The target is UPF0235 protein VR64_06845 from Desulfobacterales.

Target sequence: MFETQFTSDGVTFWVLVQPRASKKEIVGLHQDALKIKLTAPPVEGAANKQCIEVLADALERPKTTLTIIAGLTNRRKQVLVQARHGTMAAAEKEAVRQRLEYMAHPKK

Starting nanobody, numbered sequentially rather than by an antibody scheme: QLQLVESGGGLVQAGGSMRLSCAASRNVQYLVVGWHRQAPGKQRELVAKIFSSNTDYADSVKGRFTISRDNTKNTVYLQMNSLKVEDTAVYYCAAGPLPDTPKYWGQGTQVTVSS

A model of the two together, with the target as the first chain:
Amino acid sequence: MFETQFTSDGVTFWVLVQPRASKKEIVGLHQDALKIKLTAPPVEGAANKQCIEVLADALERPKTTLTIIAGLTNRRKQVLVQARHGTMAAAEKEAVRQRLEYMAHPKK
Amino acid sequence: QLQLVESGGGLVQAGGSMRLSCAASRNVQYLVVGWHRQAPGKQRELVAKIFSSNTDYADSVKGRFTISRDNTKNTVYLQMNSLKVEDTAVYYCAAGPLPDTPKYWGQGTQVTVSS
């Protein structure tokens, strides 16, 4: 089950990163995380930078609104999405959640 | 801001094939990109959509149309085979974060299928 959380700062969710893939791709749900293939090598800075770039593009948000706030392993990372300005409103949180849910579960 | 430009439309005989192209001004692989069509006097309808490796089709075109994407060219295609007169419409490329609420639209390309 894909998990997103609303916090005072915004919306958090988990990603599972697969580095050294042949192409960048948002794969879908893997357990409780959004699986993302990256071309970057599995060194911390490169994979993290590319992860934020992919997510920013997908959410249509500036990279500066996205932060990796935890990683339990080199591949599993927690991401925080914040407002561009000020506090994220409830409607904005819901829009972010709906987009993340679609990426985890594209409807068919 | 994303610009979408459709091309490849024209006149084709029933039973024929045609490929539409949607050139995007930037990478769209992380957006939902869809082809919509509008026949005269009818509502615009979603025909096909693509997000990442996932595709979906309207029942009326399943097995005949194929949506695909070339990320190196920022281009999404609609291959239309076994065309019917009923496929005559203006075809629009659209993109956005969700399939039901496209944010960006192209200007459309006419497809006319003659009997």

Every structure and binding outcome here is a prediction from a modelled interface, not a measurement.

## Candidate 1: p.Val32Ile and p.Asn54Ser

Combining p.Val32Ile in CDR1 with p.Asn54Ser in CDR2 gives a large predicted loss against the starting design, which remains the reference. Originally, Val32 rests against target Tyr102 and Asn54 against target Pro106. The candidate cannot be placed reliably on the target, so the contacts do not reveal which substitution is responsible.

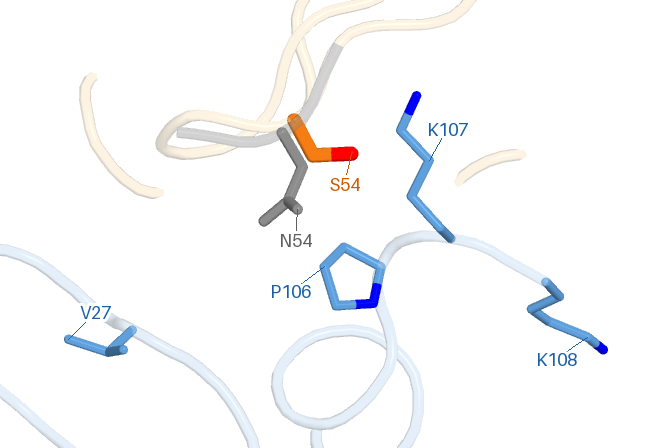
The p.Asn54Ser site, with the old side chain in gray, the new in orange, and target Val27, Pro106, Lys107 and Lys108 in blue. The close-ups each come from a single predicted structure, whose polar contacts are dashed; the description keeps to bonds found in a majority of the models.

## Candidate 2: p.Asn54His

With p.Asn54His, the modelled interaction gets stronger, and this candidate becomes the reference. Histidine keeps the contact with target Pro106 and adds a hydrogen bond to the backbone of target Val27, in a strand. Its ring offers both a flat packing surface and polar nitrogens, either of which could help.

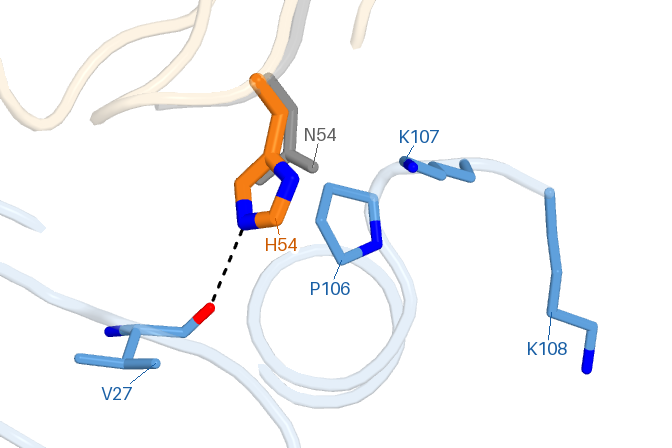
The p.Asn54His substitution beside target Val27 and Pro106.

## Candidate 3: p.Arg26Ser

The CDR1 substitution p.Arg26Ser lowers predicted affinity and is not kept. Arg26 forms a salt bridge with Glu60 in a target loop. Serine, short and uncharged, makes no lasting contact with the target, so the missing charge pair is the likely cost.

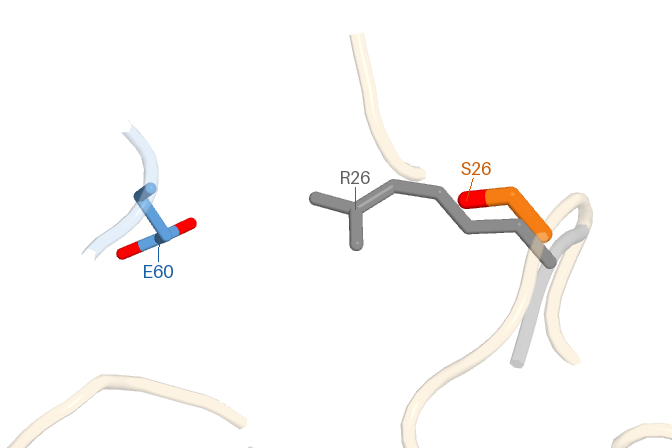
The p.Arg26Ser substitution with target Glu60.

## Candidate 4: p.Lys103Arg

In CDR3, p.Lys103Arg leaves predicted affinity essentially unchanged, and the reference stands. Both side chains are positive and form a salt bridge with target Glu60. Arginine also lies against that glutamate, but the extra contact appears to add little.

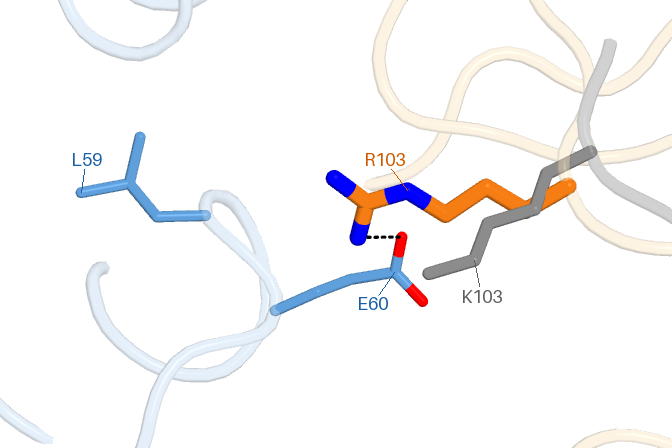
The p.Lys103Arg substitution near target Leu59 and Glu60.

## Candidate 5: p.Leu98Gln

The CDR3 substitution p.Leu98Gln is strongly disfavored by the calculation and is dropped. Binder Leu98 lies against Gln98 and Tyr102 on a target helix. A polar amide may cover the tyrosine ring less well than leucine's hydrocarbon does, although the modelled complex is too uncertain to confirm this.

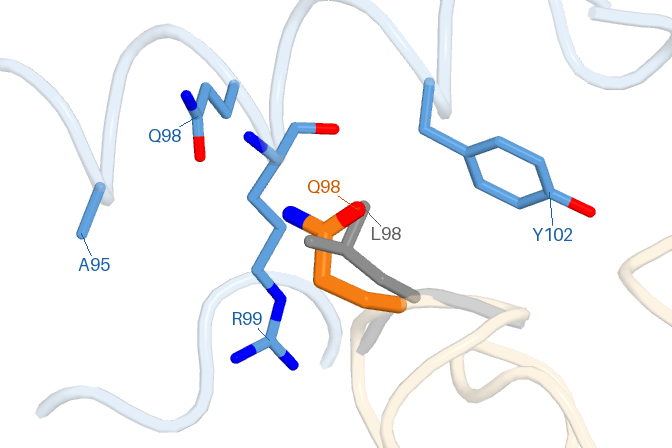
The binder's p.Leu98Gln substitution beside target Ala95, Gln98, Arg99 and Tyr102.

## Candidate 6: p.Tyr30Phe and p.Lys103Arg

Combining p.Tyr30Phe in CDR1 with p.Lys103Arg gives a large predicted gain, and both enter the reference. Tyr30 sits between target Ile26, on the strand, and the helical residues Val54, Asp57 and Ala58. Phe30 keeps these partners and adds target Lys24 and Glu25, though its backbone hydrogen bond to target Arg99 is absent in this model. Nearby, binder Ser53 settles against target Glu25, and His54 gains a hydrogen bond to the target's Ile26 backbone.

Arg103 preserves the salt bridge to target Glu60 and is neutral when tested alone, which points to Phe30 as the source of the gain. Removing the hydroxyl plausibly lets the ring fit better into a largely nonpolar site.

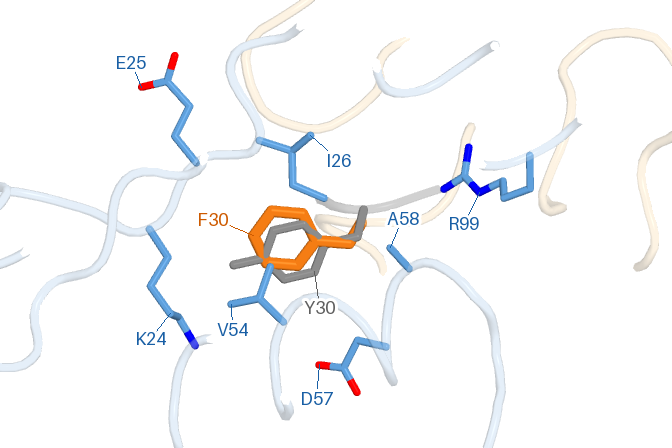
The p.Tyr30Phe substitution among target Lys24, Glu25, Ile26, Val54, Asp57 and Ala58.

## Candidate 7: p.Phe30Met and p.Phe51Asn

Together, p.Phe30Met and the CDR2 substitution p.Phe51Asn make a much poorer predicted binder, so the reference is retained. Both original rings touch target Ile26, and Phe51 also meets target Tyr102, Met103 and Pro106. Removing them probably strips away much of the hydrophobic interface, but no dependable arrangement emerges and their effects cannot be separated.

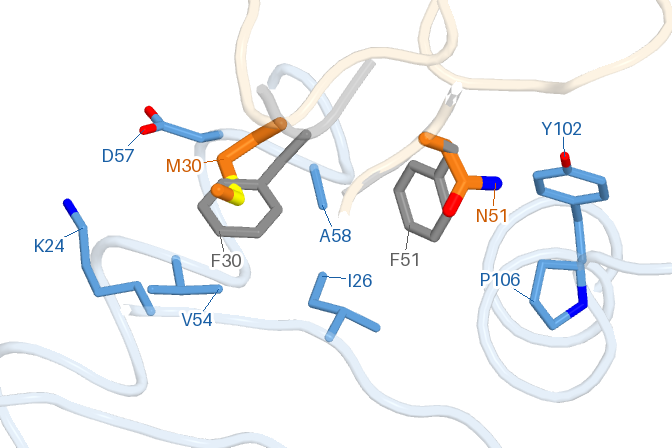
The p.Phe30Met and p.Phe51Asn substitutions overlaid on the reference pose, with target Ile26, Val54, Tyr102 and Pro106.

## Candidate 8: p.Ser53Glu

The calculation is indifferent to p.Ser53Glu in CDR2, and serine stays. Ser53 touches target Glu25 and hydrogen-bonds to it. Glutamate keeps the packing but trades that bond for a salt bridge with target Lys23. The new attraction may be offset by placing two negative side chains together.

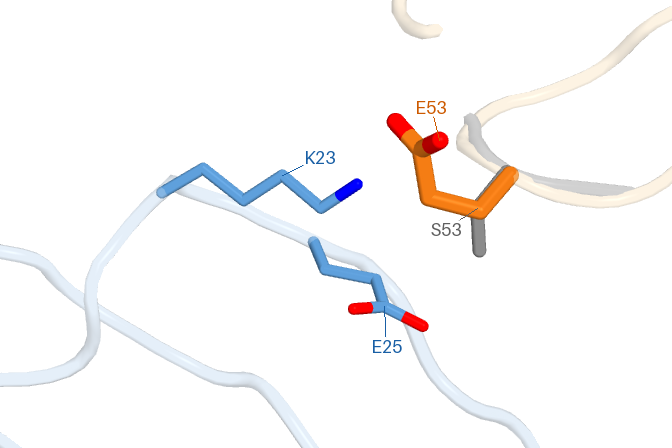
The p.Ser53Glu substitution with target Lys23 and Glu25.

## Candidate 9: p.Phe30Leu

With p.Phe30Leu, the modelled interaction gets much weaker, and Phe30 is retained. Leucine still reaches target Ile26, Val54, Asp57 and Ala58, and its backbone bonds to target Arg99, but it loses target Lys24 and Glu25. The contacts that binder Ser53 and His54 acquire in candidate 6 also disappear. Hydrophobicity alone seems insufficient: a broad, flat ring may help seat the neighboring CDR2 as well.

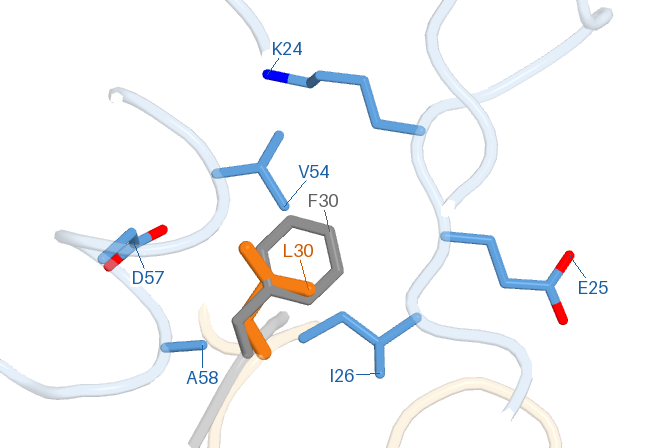
The p.Phe30Leu substitution among target Lys24, Glu25, Ile26, Val54, Asp57 and Ala58.

## Candidate 10: p.Phe30Ile and p.Leu31His

Predicted affinity is far lower with p.Phe30Ile and p.Leu31His, and neither is adopted. The pair replaces the ring beside target Ile26 with a branched chain, and the leucine touching target Glu60 with a more polar residue. Loss of the ring would fit candidate 9, but the binder's placement is uncertain and His31 may contribute too.

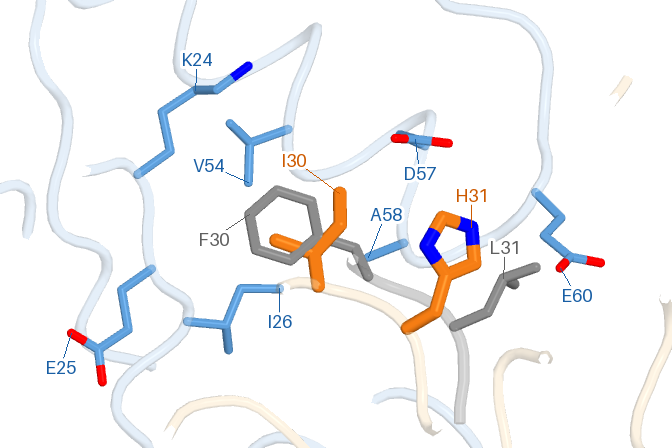
The p.Phe30Ile and p.Leu31His substitutions near target Ile26, Val54, Ala58 and Glu60.

## Candidate 11: p.His54Phe

Introducing p.His54Phe yields a comparable predicted binder, so the reference keeps histidine. Phenylalanine gives up the hydrogen bonds to the target backbone at Ile26 and Val27, and instead lies against target Val27, Pro106 and Lys107. Broader packing apparently compensates, suggesting that either kind of ring suits this site.

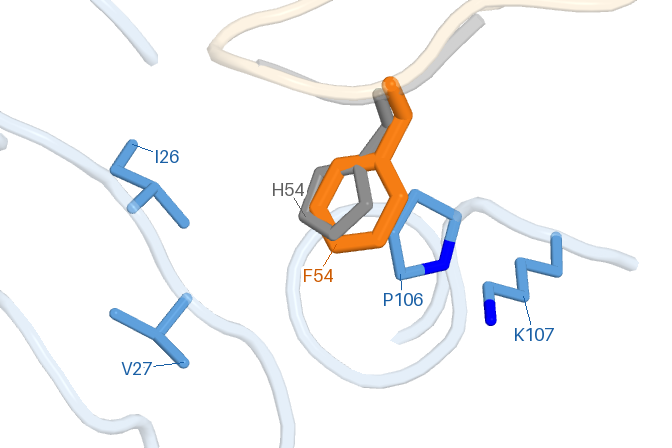
The p.His54Phe substitution beside target Ile26, Val27, Pro106 and Lys107.

## Candidate 12: p.Pro97Trp

The CDR3 substitution p.Pro97Trp is favored by the calculation and joins the reference. Proline meets only target Arg99, through packing and a backbone hydrogen bond. Tryptophan preserves both, extends to target Leu59, Ala95 and Val96, and hydrogen-bonds to target Glu60. Its large indole seems well matched to a nonpolar patch with an acidic edge. Binder Tyr104 also gains packing against that glutamate, while binder Arg103 loses its salt bridge to it.

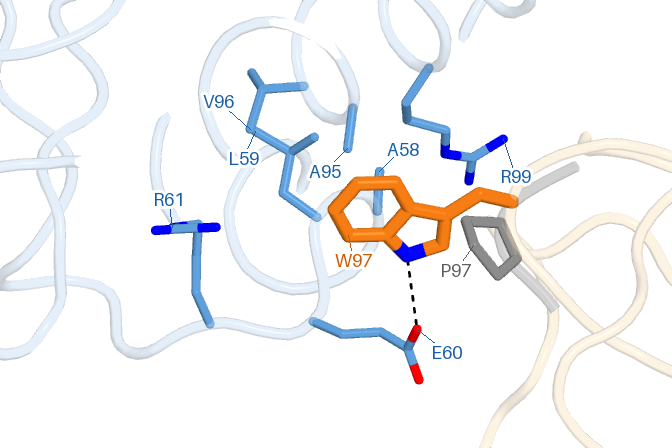
The p.Pro97Trp substitution among target Leu59, Glu60, Ala95, Val96 and Arg99.

## Candidate 13: p.Phe51Tyr

A large predicted loss follows p.Phe51Tyr, leaving the reference unchanged. Tyrosine still touches target Tyr102, Met103 and Pro106, but no longer Ile26. Binder Ser52, Ser53 and His54 also lose contacts with the target strand. The added hydroxyl probably fits poorly in this hydrophobic site and shifts CDR2.

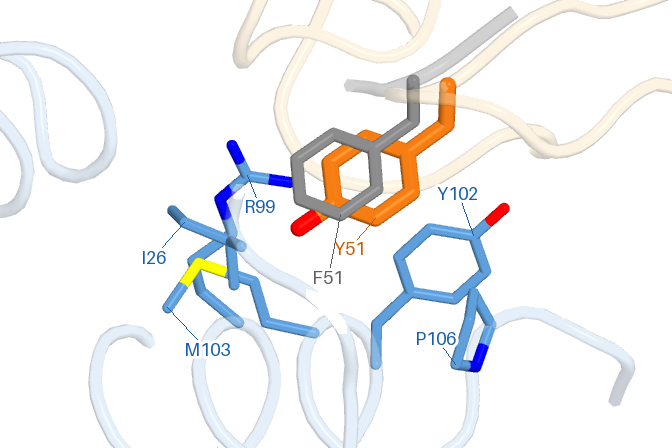
The p.Phe51Tyr substitution among target Ile26, Tyr102, Met103 and Pro106.

## Candidate 14: p.Arg26Tyr

The calculation strongly disfavors p.Arg26Tyr, so arginine stays. Tyrosine only grazes target Glu60 and cannot replace the salt bridge, and binder His54 loses its bond to the target's Ile26 backbone. Binder Arg103 pairs with the glutamate again without rescuing the result. Together with candidate 3, this suggests that the positive charge matters particularly at binder position 26.

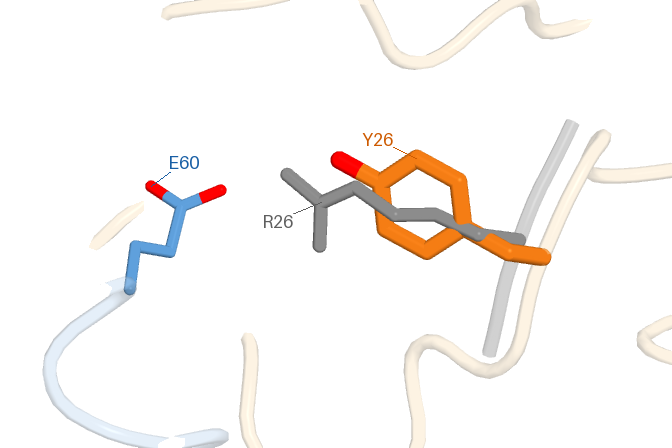
The p.Arg26Tyr substitution with target Glu60.

## Candidate 15: p.Phe51Asp

With p.Phe51Asp, predicted affinity falls sharply, and the candidate is set aside. No trustworthy binding geometry is found. A small, charged carboxylate would presumably leave a gap among target Ile26, Tyr102, Met103 and Pro106, where the ring sits, and would be costly to remove from water.

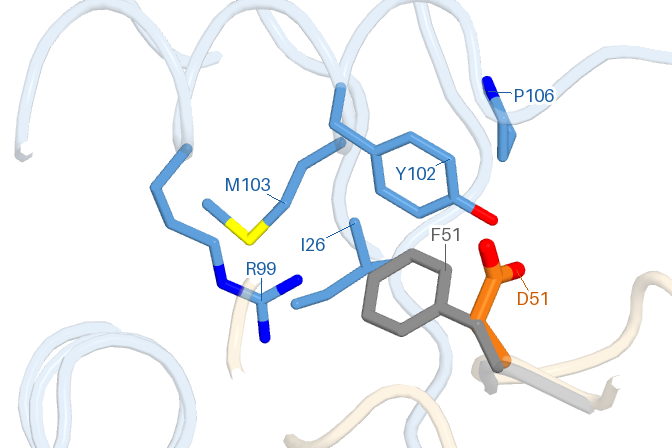
The p.Phe51Asp substitution overlaid on the reference pose, with target Ile26, Tyr102, Met103 and Pro106.

## Candidate 16: p.His54Asn and p.Trp97Leu

Pairing p.His54Asn with p.Trp97Leu makes the modelled interaction much weaker, and neither is carried forward. The first removes the ring that bonds to the target strand, and the second removes the indole covering target Leu59, Ala95 and Val96. The new contacts cannot be assigned with confidence, and this candidate alone cannot apportion the loss.

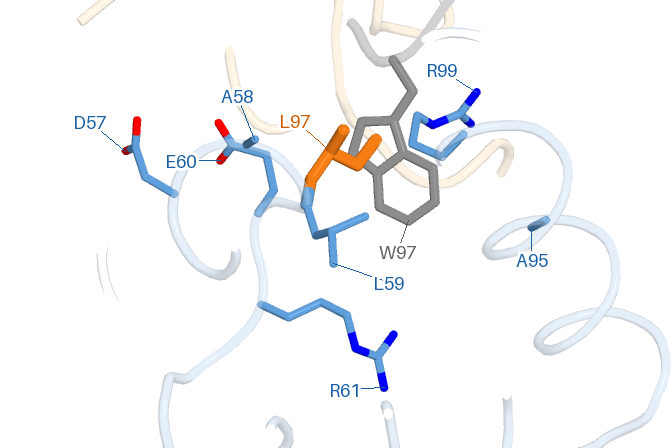
The p.Trp97Leu substitution near target Leu59, Glu60, Ala95 and Arg99.

## Candidate 17: p.Trp97Leu

On its own, p.Trp97Leu produces a large predicted loss and is discarded. Leucine touches target Glu60 and Arg99 and keeps the backbone bond to the latter. It misses target Leu59, Ala95 and Val96, however, and its side chain cannot hydrogen-bond to the glutamate. This substitution could therefore suffice to explain candidate 16.

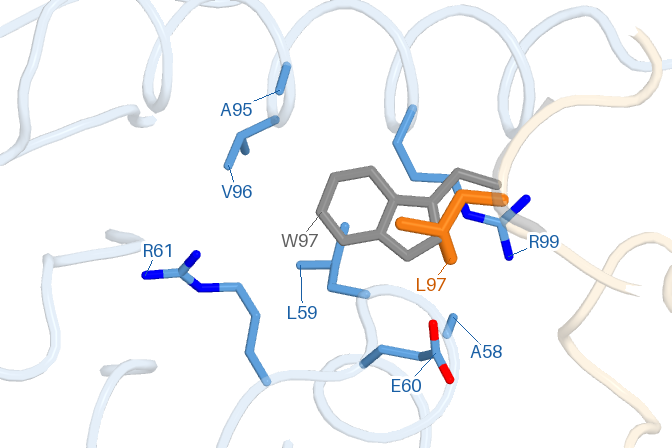
The p.Trp97Leu substitution with target Leu59, Glu60, Ala95, Val96 and Arg99.

## Candidate 18: p.Trp97Met

The substitution p.Trp97Met makes a poorer predicted binder, and the reference holds. Methionine contacts target Leu59, Glu60 and Arg99 and retains the backbone bond, but lacks tryptophan's side-chain hydrogen bond and its reach to target Ala95 and Val96. Keeping the Leu59 contact may explain why it costs less than leucine.

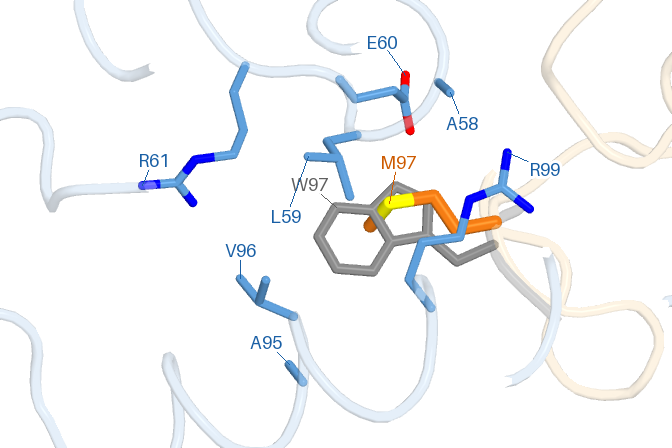
The p.Trp97Met substitution with target Leu59, Glu60, Ala95, Val96 and Arg99.

## The resulting design

Candidate 12 is the best overall and a far better predicted binder than the starting nanobody. It carries p.Tyr30Phe, p.Asn54His, p.Pro97Trp and p.Lys103Arg.

Final sequence: QLQLVESGGGLVQAGGSMRLSCAASRNVQFLVVGWHRQAPGKQRELVAKIFSSHTDYADSVKGRFTISRDNTKNTVYLQMNSLKVEDTAVYYCAAGWLPDTPRYWGQGTQVTVSS

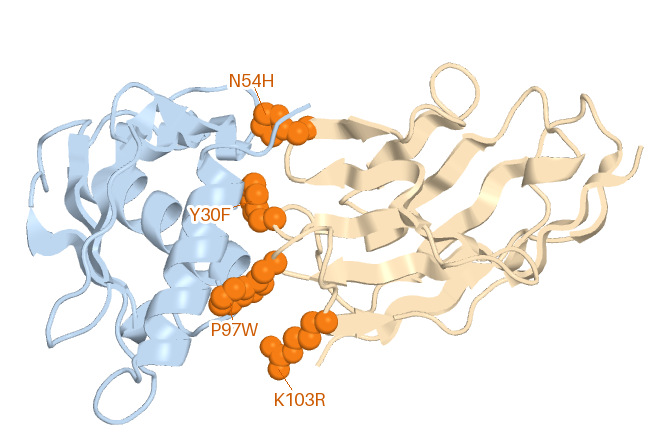
The final complex, with the target in pale blue, the binder in pale orange and the side chains that differ from the start as orange spheres.

## What this target wants from a binder

The predictions favor three aromatic anchors on the binder. Phe30 fits between the target's Ile26 strand and the helix bearing Val54 and Ala58. Phe51 spans target Ile26, Tyr102, Met103 and Pro106. Trp97 covers target Leu59, Ala95 and Val96 while bonding to Glu60 and Arg99. Even similar residues are disfavored: tyrosine or leucine at binder position 30, tyrosine at 51, and leucine or methionine at 97. So is a charged aspartate at 51.

Around these anchors, the calculation favors Arg26, paired with target Glu60, over serine or tyrosine. It also prefers nonpolar Leu98 to glutamine against target Tyr102, and a ring, histidine or phenylalanine, at binder position 54. There is more latitude at binder positions 53 and 103, where exchanging serine for glutamate or lysine for arginine leaves predicted affinity about the same.